# Changing a nanobody against the Fe-S cluster assembly protein HesB

Target, HesB from Microbacteriaceae: MLTISENAATIIKGLVNQIELENDAGLRIGTKPDDAKGLGLAIAPAPNEGDQVVERDGSRVFLDPAAAPELTDKELDALIDGDTFRFSLRTRS

Starting nanobody: QVQLQESGGGLVQAGGSLRLSCAASEHTSSRKVLGWFRQAPGKEREFVAAIFPTNDITYYADSVKGRFTISRDNAKRTQYLQMSSLKPEDTAVYYCAARRSGKFPTRETGYNYWGQGTQVTVSS

Predicted complex (target, then binder):
Amino acid sequence: MLTISENAATIIKGLVNQIELENDAGLRIGTKPDDAKGLGLAIAPAPNEGDQVVERDGSRVFLDPAAAPELTDKELDALIDGDTFRFSLRTRS
Amino acid sequence: QVQLQESGGGLVQAGGSLRLSCAASEHTSSRKVLGWFRQAPGKEREFVAAIFPTNDITYYADSVKGRFTISRDNAKRTQYLQMSSLKPEDTAVYYCAARRSGKFPTRETGYNYWGQGTQVTVSS
């Protein structure tokens, strides 16, 4: 099961608030169309049918069924990158 | 000053595809939120899609989700809107926009820079 770091949870909630979405919204991680090697990130107001939902501290992450198996041993983290933030996936251990 | 110029608009049959481009006159910071809006005749300008500086995270209006893809190439100072499965109700003038972070990206008032618009017409 993907885990969400405290920093990532905070940034996700900030993005959802900037878009003025409700608490059910979250960050969706999915595979890109026509690019089987890439993962795409989007804010979504709700999970798609079949998405796995992971929660931490009021933040929500939605995992595309095709992407979820690749993320079972990962943590979604967020780090300062200059004057903005960057999400990253780290292998847990 | 940043000036934005759209291109790629035109006439297309329903079910078809179009790719809009938006070129900036100056280097745009990776810190800007980039967006697309559209205005159909007799309607208010409405939000279509945005791309954030954070990992190029995207957000789409419900009416275009799954059919449109926003992207950007900072090296070319260009953002794109790939439109597919087009419908007659997608007929509008499409505007690209840019802003610094900290404002609401789904509102017109959240953007400081605007293009002139490009017409997209989808025939049935």

Residues are numbered sequentially along each chain, not by an antibody scheme. Every structure and outcome here reflects a computed view of the interface, not an experiment.

The site spans a target helix bearing Leu15, Gln18 and Ile19, and strands bearing Leu41, Ile43 and Phe87. The nanobody's second binding loop, CDR2, covers this largely hydrophobic surface, while CDR3 meets the helix. Binder Arg31 and Arg107 form salt bridges with target Asp83 and Glu20, respectively. This design is the current lead until a mutant outperforms it.

## Phe52 to Asn

Changing Phe52 to Asn in CDR2 is predicted to be very harmful. The phenyl ring rests against target Leu15 and Ile19, which a small polar amide probably covers poorly. The mutant cannot be placed reliably on the target, so its contacts are unknown.

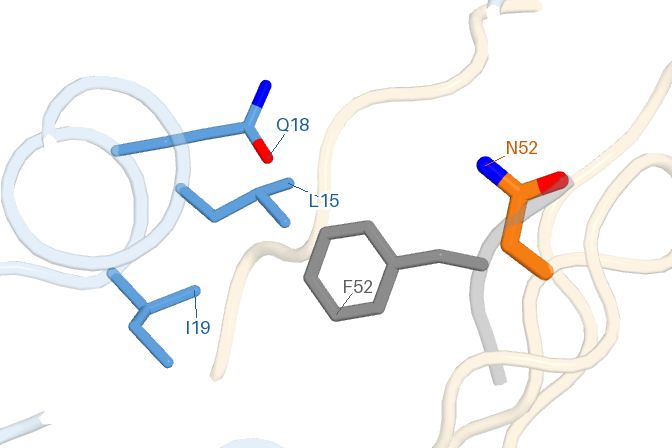
Phe52 to Asn, with the old side chain in gray, the new one in orange, and target Leu15, Gln18 and Ile19 in blue. The close-ups each come from a single predicted structure, whose polar contacts are dashed; a bond that most other predictions lack is treated as absent in the text.

## Thr54 to Ser and Gly102 to Tyr

Together, Thr54 to Ser in CDR2 and Gly102 to Tyr in CDR3 are expected to enhance affinity. Thr54 touches target Phe87, whereas serine lies against Phe85 and hydrogen-bonds to its backbone. Tyrosine also reaches Phe85, from a position where glycine has no stable contact.

Binder Lys103 and Phe104 gain contacts with target Gln18, although the Arg31 salt bridge opens. Neither change can be credited alone, and both enter the current lead.

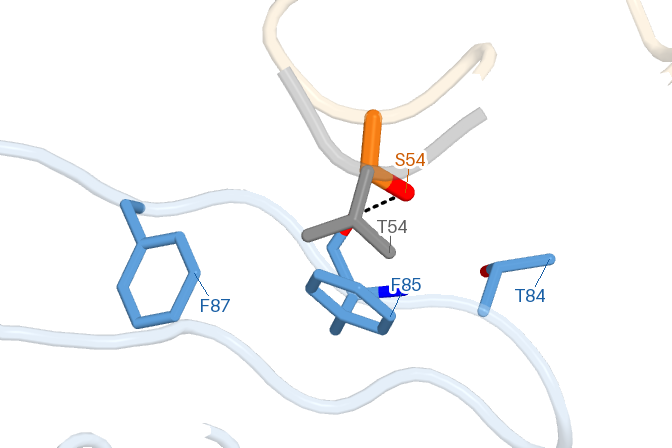
Thr54 to Ser beside target Thr84, Phe85 and Phe87.

## Arg99 to Ser

Arg99 to Ser in CDR3 is computed to be favorable and is kept. Neither residue consistently touches the target, so the effect is probably indirect, perhaps through loop shape. Binder Phe104 and Pro105 gain contacts with target Gln18, and Arg31 pairs with target Asp83 again.

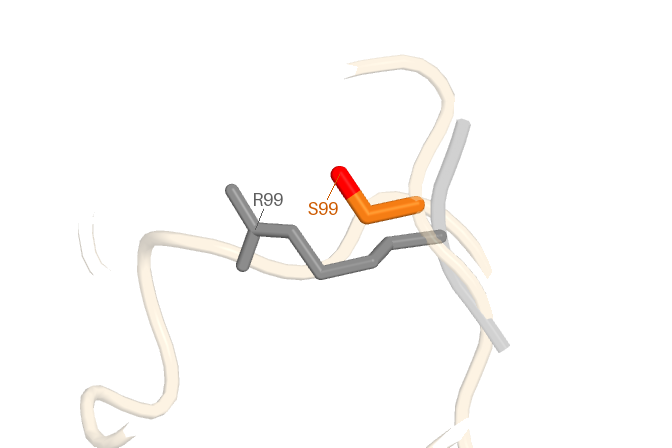
Arg99 to Ser, with no target residue near enough to draw.

## Phe52 to Leu

Phe52 to Leu is predicted to be harmless but brings no gain, so Phe52 stays. Leucine only grazes target Leu15, giving up the ring's contact with Ile19, and the binder's Arg31 salt bridge is lost. Given the asparagine result, hydrophobic character may matter more here than an aromatic ring.

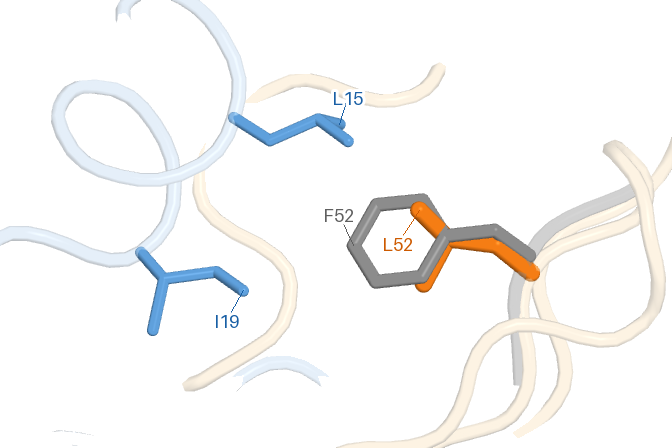
Phe52 to Leu near target Leu15 and Ile19.

## Ile57 to Leu

The CDR2 mutant Ile57 to Leu underperforms in silico and is set aside. Isoleucine nestles among target Leu27, Leu41, Ala42, Ile43 and Phe87. Leucine loses Ala42, and the binder's Arg31 salt bridge also goes. Because these side chains are isomers, the fit seems sensitive to where they branch.

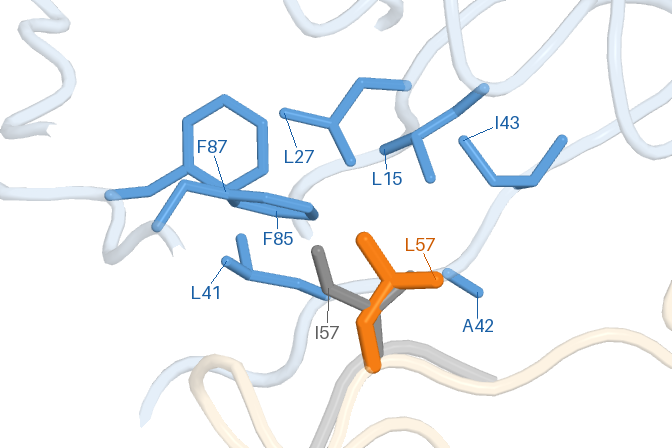
Ile57 to Leu among target residues including Leu27, Leu41, Ala42, Ile43 and Phe87.

## Arg31 to Trp and Ile57 to Arg

Combining Arg31 to Trp in CDR1 with Ile57 to Arg is computed to be strongly unfavorable. No dependable bound arrangement emerges. Tryptophan cannot replace the salt bridge to target Asp83, and arginine would bring charge into the hydrophobic patch around target Leu41. Either change could be responsible, and neither is kept.

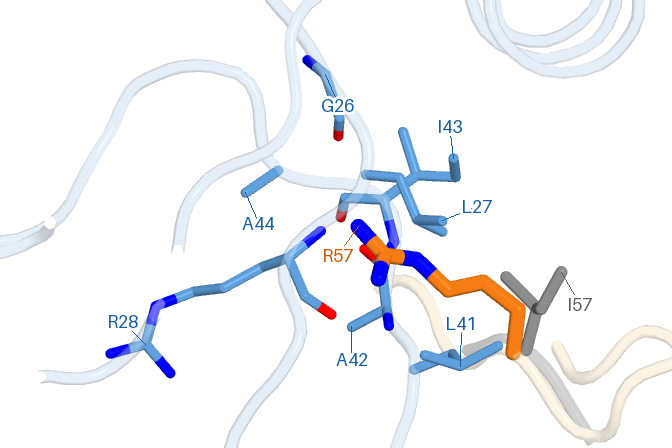
Ile57 to Arg, overlaid on the current lead's pose, near target Leu27, Leu41, Ala42 and Ile43.

## Asp56 to Val

Asp56 to Val in CDR2 is expected to reduce affinity sharply, so Asp56 remains. Both residues merely brush target Leu41. Binder Ser54 loses its packing against target Phe85, and Lys32 replaces Arg31 as the partner of target Asp83. These shifts do not readily explain so large a drop.

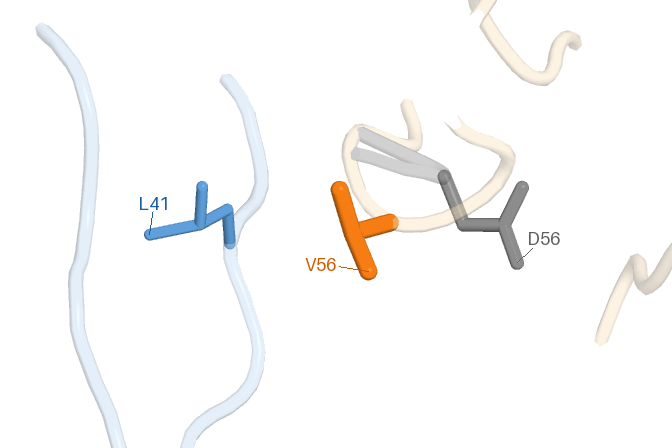
Asp56 to Val next to target Leu41.

## Tyr59 to Arg and Tyr102 to His

The mutant carrying Tyr59 to Arg in CDR2 and Tyr102 to His underperforms badly in silico and is dropped. In the current lead, Tyr59 covers target Ile19, Leu21 and Ile43, while Tyr102 meets Phe85. More polar replacements may suit these surfaces poorly, but the mutant's placement is uncertain and the two effects cannot be separated.

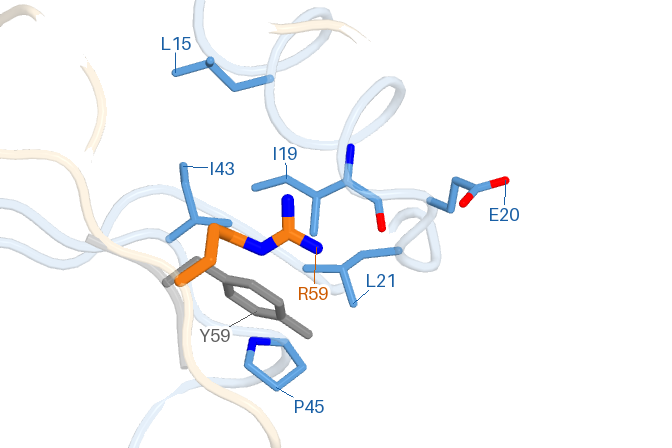
Tyr59 to Arg, superimposed on the current lead's pose, near target Ile19, Leu21 and Ile43.

## Tyr59 to Asn

Tyr59 to Asn alone is predicted to be very harmful, so tyrosine stays. Asparagine still touches target Ile19 and adds a hydrogen bond to the Ile43 backbone, but loses the packing against Leu21 and Ile43. That bond apparently cannot replace the ring's broad hydrophobic coverage.

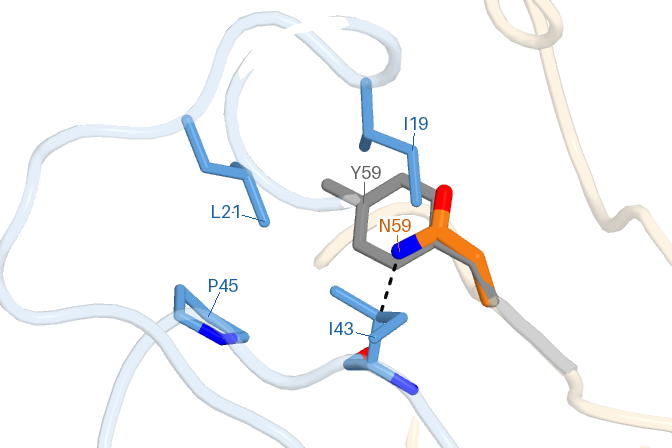
Tyr59 to Asn with target Ile19, Leu21, Ile43 and Pro45.

## Arg107 to Gly

Arg107 to Gly in CDR3 is computed to be unfavorable and is not adopted. The salt bridge to target Glu20 disappears, and binder residues 103 to 105 lose contacts with target Gln18. Arginine may therefore help hold the loop against the helix, where flexible glycine offers no anchor.

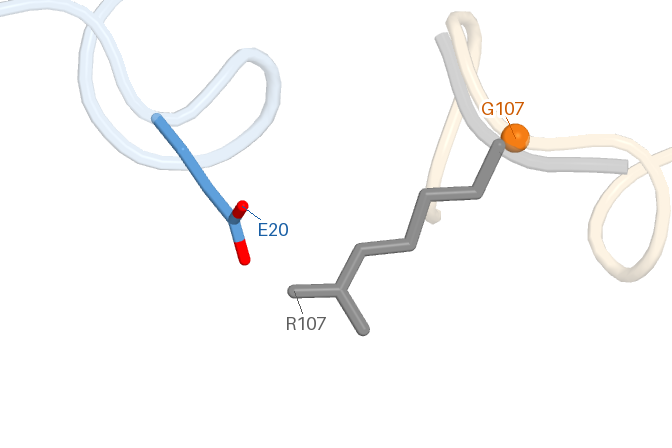
Arg107 to Gly opposite target Glu20.

## Phe104 to Tyr

Phe104 to Tyr in CDR3 is expected to leave affinity about the same, and the current lead stands. Either ring lies against target Glu20, and the main-chain pairing with Gln18 survives. Another hydrogen bond to Gln18 and the binder's Arg31 salt bridge are lost without evident cost.

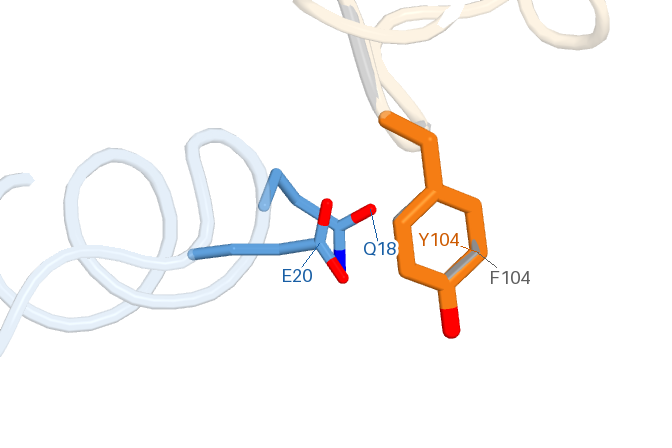
Phe104 to Tyr beside target Gln18 and Glu20.

## Pro105 to Phe

Pro105 to Phe in CDR3 is computed to be strongly unfavorable, so proline is retained. Phenylalanine keeps proline's partners, target Gln18 and Ile19, and also reaches Leu15 and Ile43. However, binder Phe52 shifts off target Ile19, and Tyr59 off target Leu21. The bulky ring may displace its neighbors, or the loop may need proline's rigidity: added contacts do not guarantee a better fit.

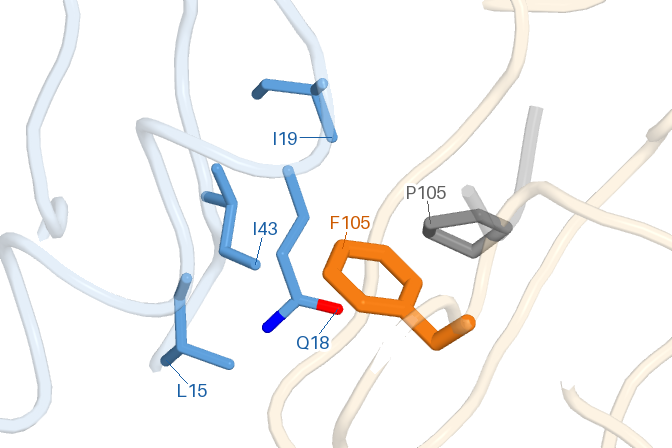
Pro105 to Phe among target Leu15, Gln18, Ile19 and Ile43.

## Thr58 to Val

The CDR2 mutant Thr58 to Val outperforms in silico and becomes the current lead. Main-chain hydrogen bonds to target Leu41 and Ile43 persist, and valine adds contact with Ala42. Swapping a hydroxyl for a methyl plausibly suits that nonpolar neighbor while preserving a strand-friendly branched shape.

Elsewhere, binder Lys32 takes over target Asp83 from Arg31, Ser54 gains a hydrogen bond to target Thr84, and Ile57 leaves target Leu27.

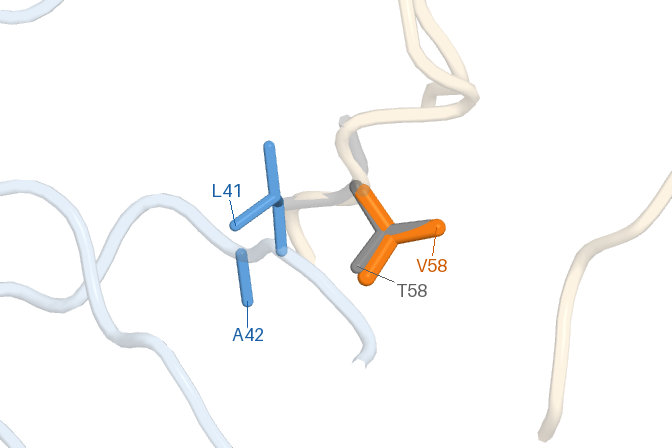
Thr58 to Val alongside target Leu41 and Ala42.

## Ser54 to Ile

Ser54 to Ile is expected to reduce affinity and is discarded. Isoleucine touches target Leu15, Phe85 and Phe87, but forfeits serine's hydrogen bonds to Thr84 and the Phe85 backbone. The binder's Lys32 salt bridge also breaks. A small polar residue seems better matched to this stretch of strand.

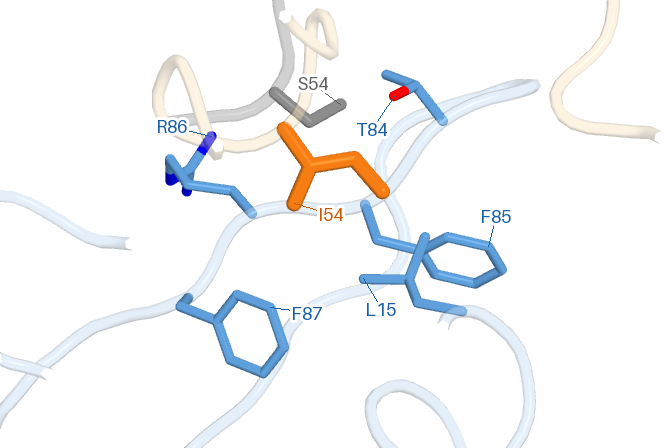
Ser54 to Ile near target Leu15, Thr84, Phe85 and Phe87.

## Tyr59 to Trp and Lys103 to Glu

Pairing Tyr59 to Trp with Lys103 to Glu in CDR3 is predicted to be very harmful, and neither is carried forward. The mutant yields no trustworthy complex. Tryptophan may crowd tyrosine's place by target Ile19, Leu21 and Ile43, while glutamate reverses a charge beside target Gln18. Their separate contributions are unknown.

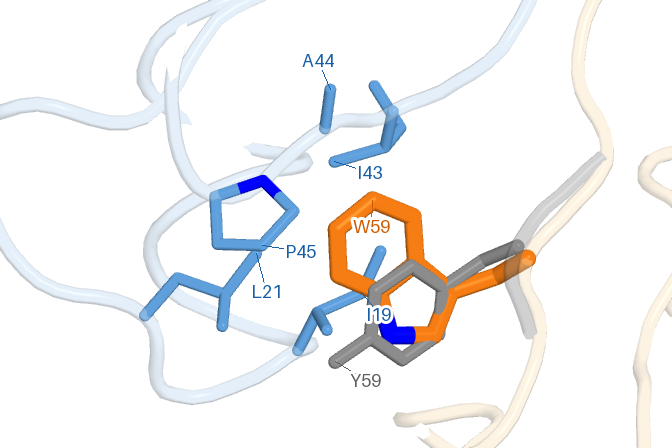
Tyr59 to Trp, placed on the current lead's pose, near target Ile19, Leu21 and Ile43.

## Tyr102 to Trp

The Tyr102 to Trp mutant underperforms in silico, leaving the current lead unchanged. Tyrosine now touches target Thr84 and Phe85 and hydrogen-bonds to Thr84. Tryptophan keeps Phe85 but trades Thr84 for target Gly14, Leu15 and Gln18. Binder Ser54 also loses its bond to Thr84, and Lys32 its salt bridge, suggesting that these polar links outweigh the extra packing.

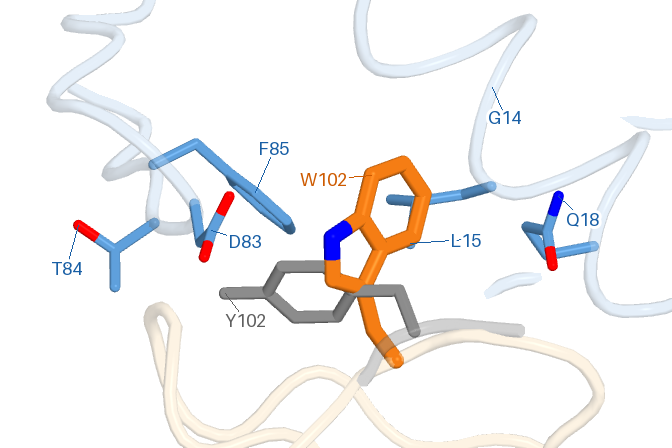
Tyr102 to Trp with target Gly14, Leu15, Gln18, Asp83, Thr84 and Phe85.

## The resulting design

The best design carries Thr54 to Ser, Thr58 to Val, Arg99 to Ser and Gly102 to Tyr. It far outperforms the start in silico, and its interface is predicted with confidence.

Final sequence: QVQLQESGGGLVQAGGSLRLSCAASEHTSSRKVLGWFRQAPGKEREFVAAIFPSNDIVYYADSVKGRFTISRDNAKRTQYLQMSSLKPEDTAVYYCAASRSYKFPTRETGYNYWGQGTQVTVSS

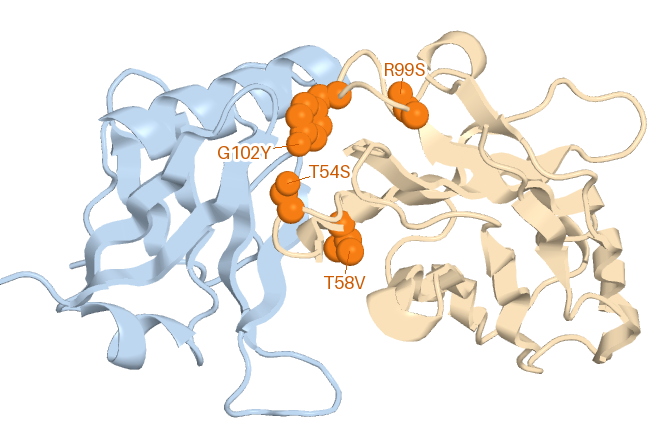
The final complex, with the target in pale blue, the binder in pale orange and the changed side chains as orange spheres.

## What this target wants from a binder

The predictions favor a hydrophobic CDR2 core: Phe or Leu at 52, Ile at 57, Val at 58 and Tyr at 59. Around it, binder Ser54, Asn55 and the Val58 main chain hydrogen-bond to the target's strands, while Tyr102 engages target Thr84 and Phe85. Near the helix, they favor Phe or Tyr at 104, Pro at 105, and Arg107 facing target Glu20. Positions with little direct contact also count, with Asp preferred over Val at 56 and Ser over Arg at 99.

The same predictions argue against small polar residues at 52 or 59, leucine at 57, and extra bulk at 54, 102 or 105. Charge in the hydrophobic core also looks risky, although it appears only in paired changes.